# Tuning a helical minibinder against a pentapeptide repeat protein

The starting design is a 74-residue minibinder that rests its third and fourth helices on a patch of loops. Its target is a pentapeptide repeat-containing protein from a Terriglobia bacterium, possibly just one domain of it. Every structure and outcome here is a computed prediction, not an experimental result.

Target sequence: MADNEHFELLMRDVDAWNRWREEHPKEKPDLAYAVMRGANLTLANLSWAQLREADLVLANLRGADLRHADLSGANLIGARLMGVDLAHANICGADLSTAEDLTEEQLRETRGDAFTKLPDELHAPENWASKNPKRRSMPKND

Starting binder: SLIEEIKALVAEGMRPGVSAERKREIKDRMRRAVREAEKRKRPAGPIEHNMRFLIRNVDDPADLLELLAKLLAQ

This is the structural model for those sequences.
């Protein structure tokens, strides 16, 4: 269940949302199960956000920051993902099957599984959940 | 600063009438500036991190310039 105040702020004004995120840099937004079909989320700071089971069908996520987001089970059918940073995001069970502009590089540091649906032209990274990963030490991006 | 350098390049690329070839040249300059900054291992805040990520990963120069203009305008 999404936090209603988080949801309303994000849907109303991404710039105000991003300013709020700057003021609360470690707070994890709660947008679980949120219905955001077709929303304009361009450049939204959704890092660390709880987005489990969120409905992002046809959302415009161009340039959004989704690092460390929990997108497990989210519906991203038709979402625009050009320039989205998915490092350390959980996309297990998520449906990206017709997502636009998604690349294999964007998937490299994600956590996905056999239920994650990808556009036909993309291949799942070898490090996804069919193996038991030994460590989760991710490189700094400096 | 890298952010100010990229802002200037965005302003140059977003001027009316700038050709696709010129935008590609501007993108190449941005990529070089990011590589130089990364060699110096300077810490980057969230906005600069996203800026560097976009410069490395958005292929179309016009799309890149549009996103950077919005990102860096505050």
């Amino acid at each position: 269940m999404a936090d209603n105040e988080h949801f309303e702020l994000l849907m109303r004004d991404v710039d105000a949302w991003n300013r709020w995120r700057e003021e609360h840099p470690k707070e994890k937004p709660d947008l679980a199960y949120a219905v955001m079909r077709g929303a304009n989320l361009t450049l939204a700071n959704l890092s660390w956000a709880q987005l489990r089971e969120a409905d992002l069908v046809l959302a415009n996520l161009r340039g959004a920051d989704l690092r460390h987001a929990d997108l497990s089970g989210a519906n991203l059918i038709g979402a625009r993902l050009m320039g989205v940073d998915l490092a350390h995001a959980n996309i297990c069970g998520a449906d990206l099957s017709t997502a636009e502009d998604l690349t294999e590089e964007q998937l490299r540091e994600t956590r996905g599984d056999a239920f994650t649906k990808l556009p036909d032209e993309l291949h799942a990274p070898e490090n996804w959940a069919s193996k038991n990963p030994k460590r989760r030490s991710m490189p700094k991006n400096d | 600063s890298l952010i100010e350098e990229i802002k200037a390049l965005v302003a140059e690329g977003m001027r009316p009438g700038v050709s696709a070839e010129r935008k590609r040249e501007i993108k190449d300059r941005m990529r070089r500036a990011v590589r130089e900054a990364e060699k110096r291992k300077r810490p980057a805040g969230p906005i600069e991190h996203n800026m560097r990520f976009l410069i490395r990963n958005v292929d179309d120069p016009a799309d890149l310039l549009e996103l950077l203009a919005k990102l860096l305008a505050q």

On binder helix 3, H49 hydrogen-bonds to target R67 and D85, and N50 to the backbone of target G63. Binder F53 lies across target G83, V84 and D85, L54 meets G83, and V58, in the next loop, touches target M82.

On helix 4, D63 and E66 form salt bridges with target R62. Binder L67 nestles against target L43, R62 and M82, while K70 and L71 also lean on L43.

## The target loops around G63 and G83

In the presence of N to R at position 50, predicted binding appears enhanced. The asparagine bonds only to the backbone of target G63, whereas arginine also reaches that of L43. Its length and multiple hydrogen-bond donors probably let it span the two loops, although binder H49 loses its bond to target D85 and L71 eases off target L43. R50 is carried forward.

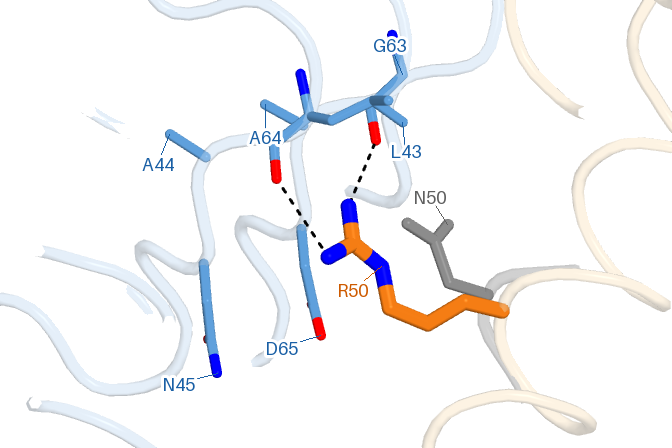
N to R at position 50 near target L43, G63 and D65, with the old side chain in gray, the new one in orange and target residues in blue. Only one of the repeated predictions is pictured each time, with dashes for its possible hydrogen bonds; a bond that most other predictions lack is treated as absent in the text.

The next design combines R to K at position 50, L to Y at position 67 and L to V at position 71, and it is predicted to fall far short of the best design so far. No reliable bound arrangement emerges. The changes disturb both the arginine's backbone bonds and the leucine packing on target L43 and R62, so the loss cannot be assigned to any one of them.

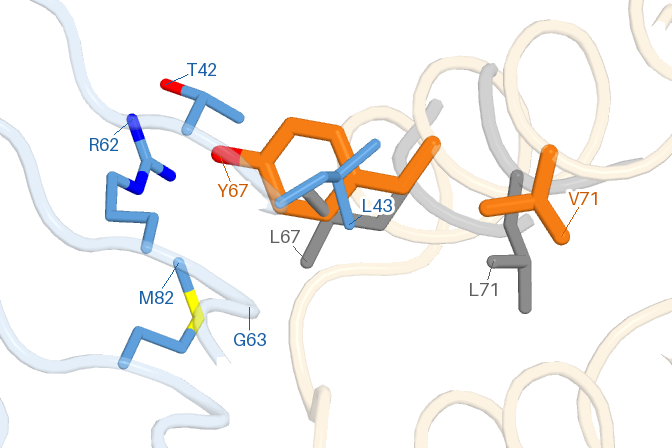
L to Y at position 67 and L to V at position 71, near target L43, R62 and M82.

With L to Q at position 54, computed binding strength seems much lower than for the best design so far. The leucine sits against target G83, and with glutamine the binder has no dependable placement. A polar amide may suit this spot poorly or unsettle the binder's own helix packing.

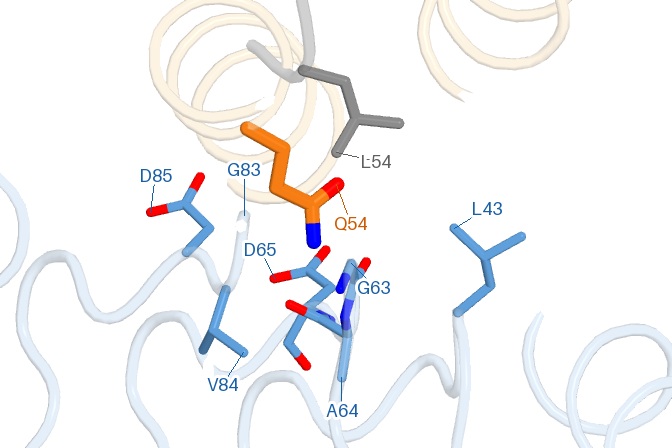
L to Q at position 54, overlaid on the earlier design's pose, near target G63 and G83.

## Target R62 and its surroundings

Relative to the best design so far, E to W at position 66 makes a poorer predicted binder. Tryptophan lies against target T42 and R62, but the glutamate's salt bridge to R62 disappears, as does the one from binder D63. Here the added packing apparently fails to repay the lost charge pairing.

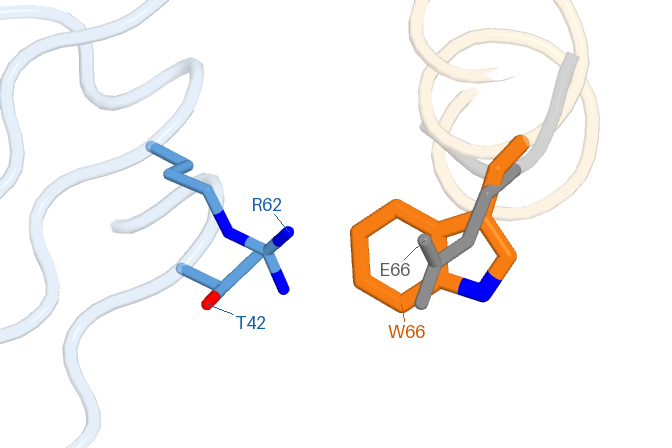
E to W at position 66, beside target T42 and R62.

With L to Y at position 67 alone, the modelled hold on the target is far looser. Leucine fits against target L43 and R62, while the tyrosine design finds no convincing pose, perhaps because the ring is too bulky. This change could by itself account for the earlier triple design's result.

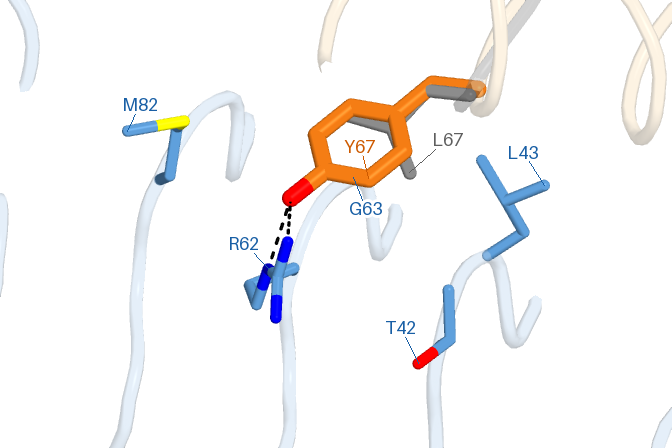
L to Y at position 67, among target L43, R62, G63 and M82.

For N to S at position 57, D to E at position 63 and L to F at position 71 together, the predicted verdict is steady binding. Binder E63 keeps the aspartate's contacts with target R62 and M82, F71 rests more fully on target L43, and position 57 remains marginal. With little altered overall, the design is not adopted.

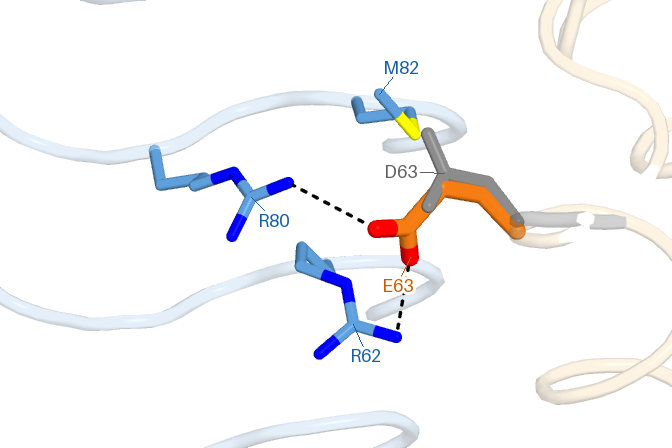
D to E at position 63, near target R62, R80 and M82.

In the presence of K to Q at position 27, H to R at position 49 and R to K at position 50, predicted binding appears greatly diminished. Position 27 stays clear of the target. Binder R49 loses the histidine's bond to target R67, plausibly through charge repulsion, and K50 bonds to the backbone of target G63 but no longer L43. Either loss could contribute.

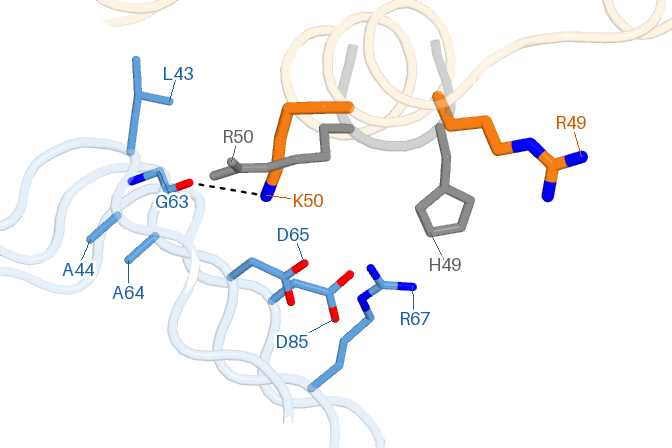
H to R at position 49 and R to K at position 50, near target L43, G63 and R67.

A design with D to E at position 63, E to P at position 66 and L to M at position 71 is expected to underperform the best design so far. Binder E63 retains its salt bridge and M71 touches target L43, but P66 gives up the pairing with target R62. Proline also tends to disrupt helices, making it the likeliest cause, though it is not tested alone.

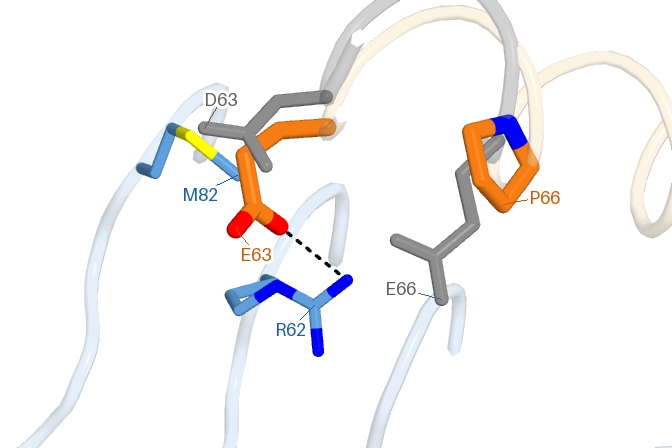
D to E at position 63 and E to P at position 66, near target R62 and M82.

## Helix 3 and the target's D65, R67 and D85

For R to V at position 50, predicted binding strength is far below that of the best design so far. No trustworthy pose remains. Valine is short and has no side-chain donors, so it cannot make the bonds to target backbone that arginine and the original asparagine supply.

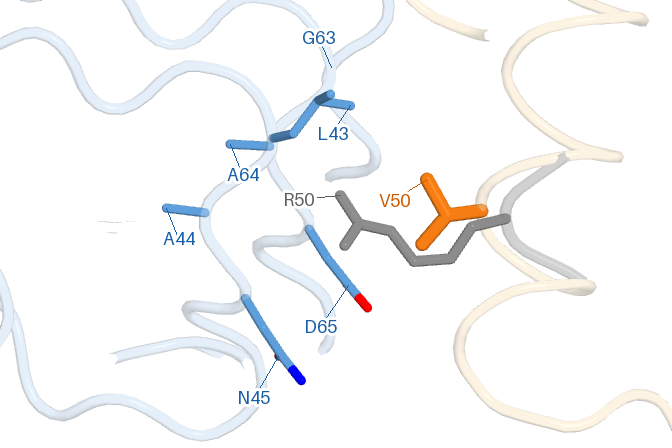
R to V at position 50, near target L43, G63 and D65.

Changing F to Y at position 53 gives an equivalent binder in the prediction. The ring still covers target V84 and D85, trading contact with G83 for a hydrogen bond to the V84 backbone. An extra bond need not bring a gain, since polar groups must shed water to form it. F53 stays.

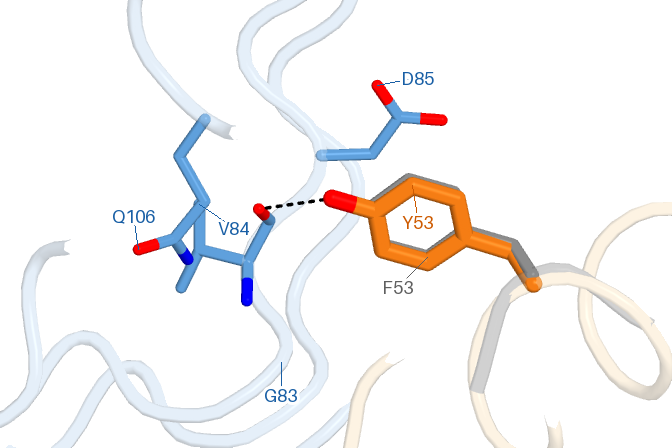
F to Y at position 53, near target G83, V84 and D85.

With H to E at position 49, R to Y at position 50 and D to R at position 63, the computed hold is much looser than that of the best design so far. The binder has no well-defined placement. It gives up R50's backbone bonds and puts a positive charge where D63 paired with target R62, so the result says little about E49 itself.

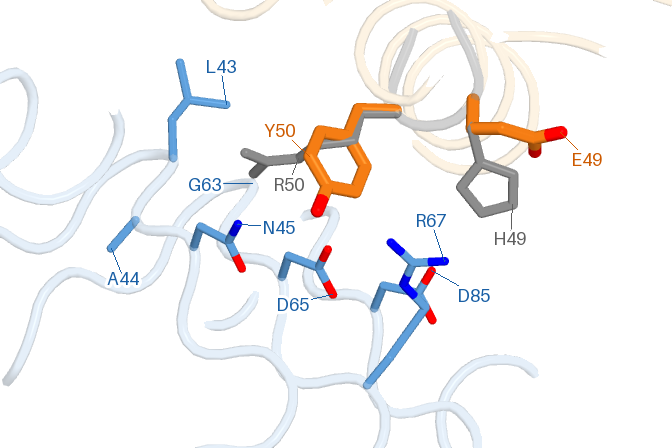
H to E at position 49 and R to Y at position 50, overlaid on the earlier design's pose, near target G63, D65 and R67.

For K to E at position 41, P to W at position 46 and E to W at position 66, the predicted verdict is improved binding. Position 41 makes no lasting contact with either side chain. Binder W46 reaches surface the proline left unused, lying on target N18, N45 and D65 and hydrogen-bonding to D65.

As before, W66 covers target T42 and R62 at the cost of the R62 salt bridges. Binder R50 shifts its backbone bond from target L43 to G83 and settles against D65. Since W66 alone scored as a loss, W46 is the likeliest source of the gain, but no design isolates it. All three changes are carried forward.

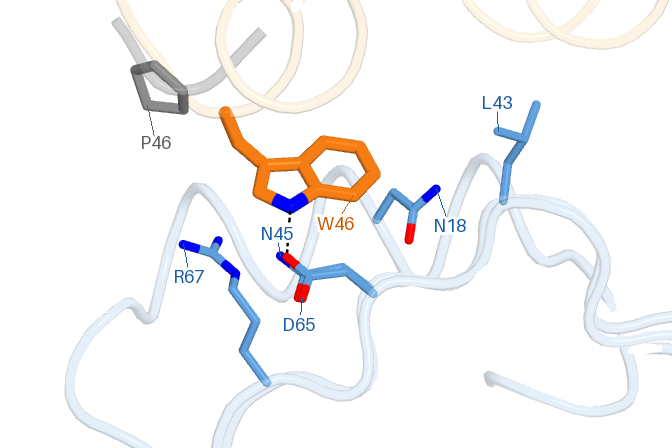
P to W at position 46, near target N18, N45 and D65.

In the presence of H to D at position 49, modelled binding appears enhanced. A salt bridge to target R67 replaces the histidine's hydrogen bond and packing. Binder R50 exchanges its backbone bonds for a salt bridge with target D65, and L54 lifts off target G83. R50 now lies close to the like-charged target R67, a repulsion the new aspartate may soften. D49 is kept.

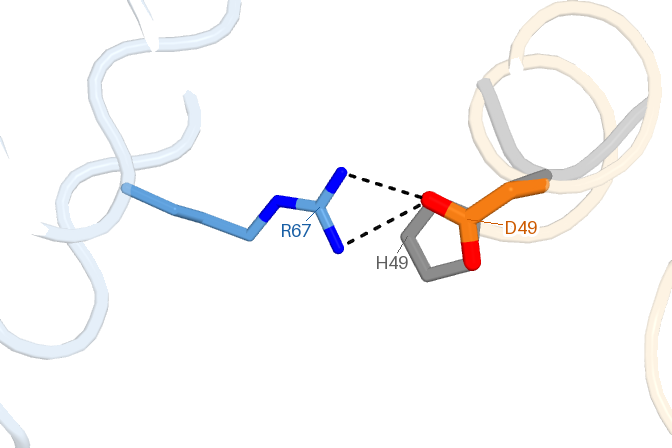
H to D at position 49, beside target R67.

The combination of D to R at position 49, N to H at position 57 and W to E at position 66 is predicted to trail the best design so far. Binder H57 gains a hydrogen bond to target E105, and E66 restores a salt bridge to target R62. However, the tryptophan's packing and the bridge from position 49 to target R67 both vanish. Arginine again finds no stable partner at 49, consistent with repulsion.

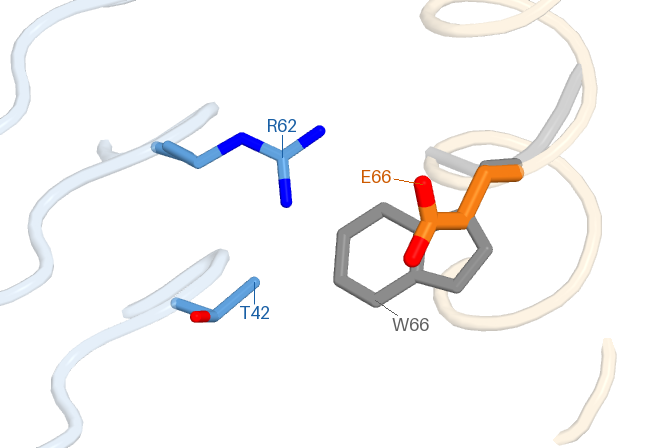
W to E at position 66, beside target T42 and R62.

With D to Y at position 49, K to Q at position 70 and L to G at position 71, expected binding strength drops far below that of the best design so far. Tyrosine leans on target R67 and bonds to D85, but the salt bridges of binder positions 49 and 50 to target R67 and D65 are lost. Binder Q70 and G71 only graze target L43, and glycine may loosen the helix. The damage could come from either helix or both.

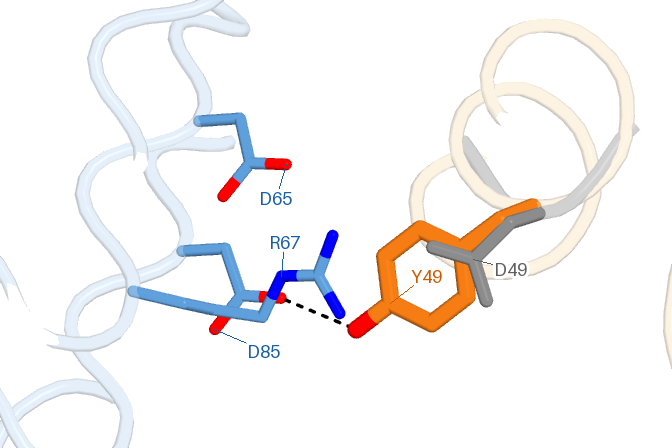
D to Y at position 49, near target D65, R67 and D85.

## Helix 4 and the target's T42 and L43

Relative to the best design so far, L to E at position 67 makes a much poorer predicted binder. Leucine fills the space among target L43, R62, G63 and M82. Glutamate keeps M82 and forms a salt bridge with R62, but leaves L43 and G63, while binder W66 loses target R62 and L71 loses L43. A snug nonpolar fit seems to matter more here than a charge pair.

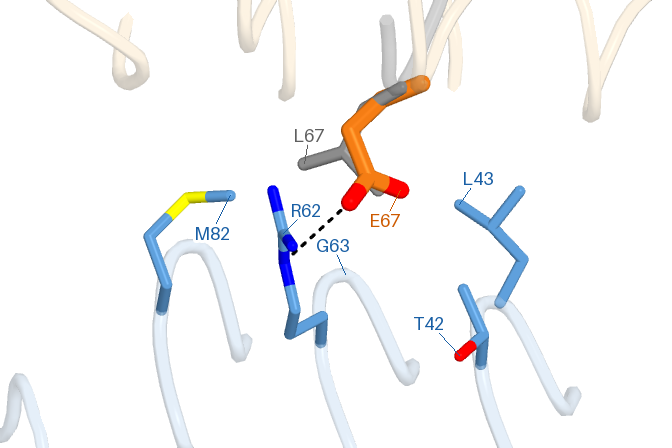
L to E at position 67, among target L43, R62, G63 and M82.

With Q to M at position 74, the modelled hold is neither firmer nor looser. The terminal glutamine touches target D15 and hydrogen-bonds to N18, whereas methionine turns to target L43. The two arrangements seem comparable, and Q74 remains.

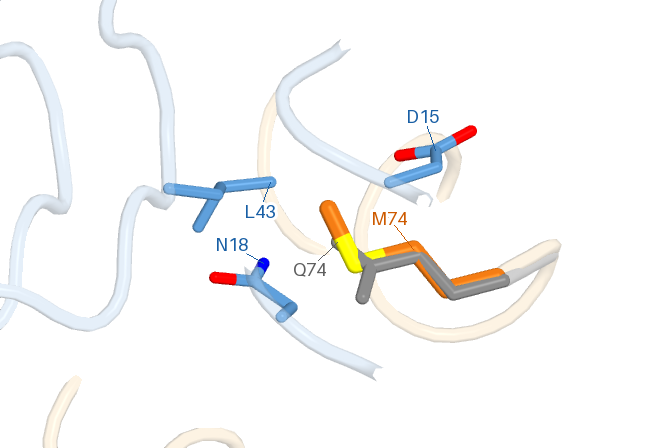
Q to M at position 74, near target D15, N18 and L43.

For W to T at position 46, L to V at position 67 and K to W at position 70, the predicted verdict is sharply worsened binding. No credible pose is found. Two well-packed binder side chains shrink while a bulky ring replaces the lysine beside target T42, and their effects cannot be separated.

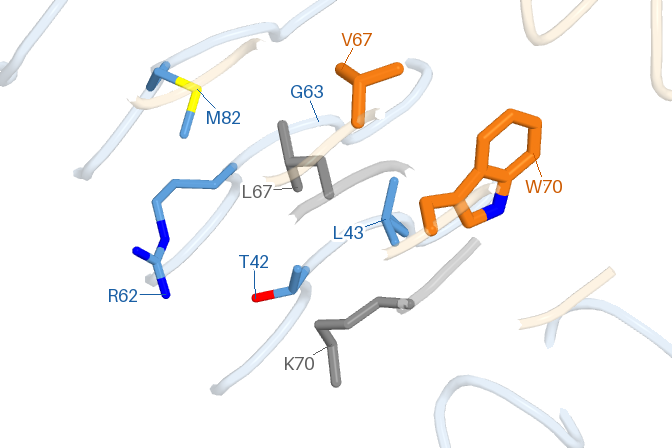
L to V at position 67 and K to W at position 70, overlaid on the earlier design's pose, near target T42, L43 and R62.

In the presence of K to R at position 70, predicted binding appears unaffected. Lysine rests on target T42, while arginine just brushes T42 and L43, suggesting that this contact contributes little. K70 is retained.

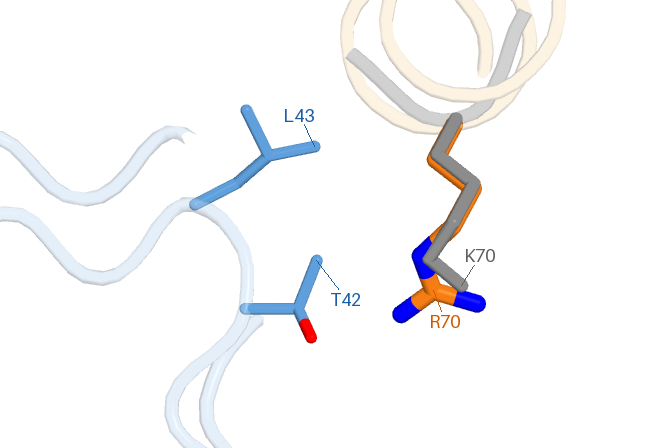
K to R at position 70, near target T42 and L43.

## What this target wants

The best design overall carries E41, W46, D49, R50 and W66. It is predicted to bind far better than the starting design, with a confidently modelled interface.

Final binder: SLIEEIKALVAEGMRPGVSAERKREIKDRMRRAVREAEKRERPAGWIEDRMRFLIRNVDDPADLLWLLAKLLAQ

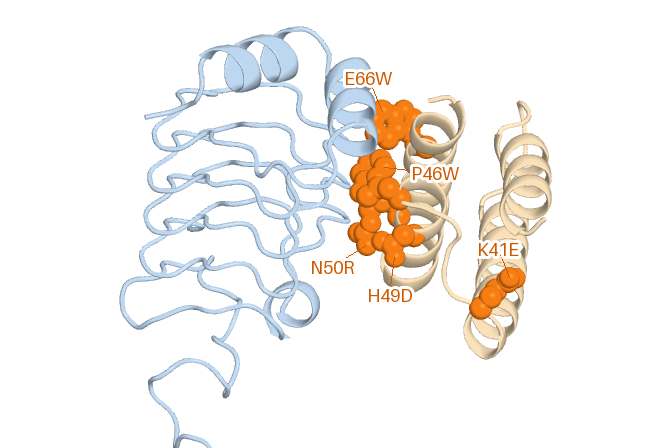
The whole final complex, with the target in pale blue, the binder in pale orange and side chains that differ from the start as orange spheres.

On helix 3, the predictions favor complementary charges: aspartate at 49 facing target R67, and arginine at 50, which in the final model pairs with target D65 and D85. Tryptophan at 46 appears useful for covering target N18, N45 and D65. Position 53 accepts either phenylalanine or tyrosine over target V84 and D85. Leucine is preferred to glutamine at 54, although it makes no steady target contact in the final design.

On helix 4, they favor leucine at 67, fitted among target L43, R62, G63 and M82. Tryptophan at 66 belongs to the best design but is unfavorable when introduced alone, so its value is uncertain and may depend on the accompanying changes. Conservative changes at 63, 70 and 71 seem tolerated, as does methionine at 74.

The predictions argue most clearly against valine at 50, glutamine at 54, and tyrosine or glutamate at 67. Arginine at 49, proline at 66 and glycine at 71 also look best avoided, though that evidence comes only from combined changes.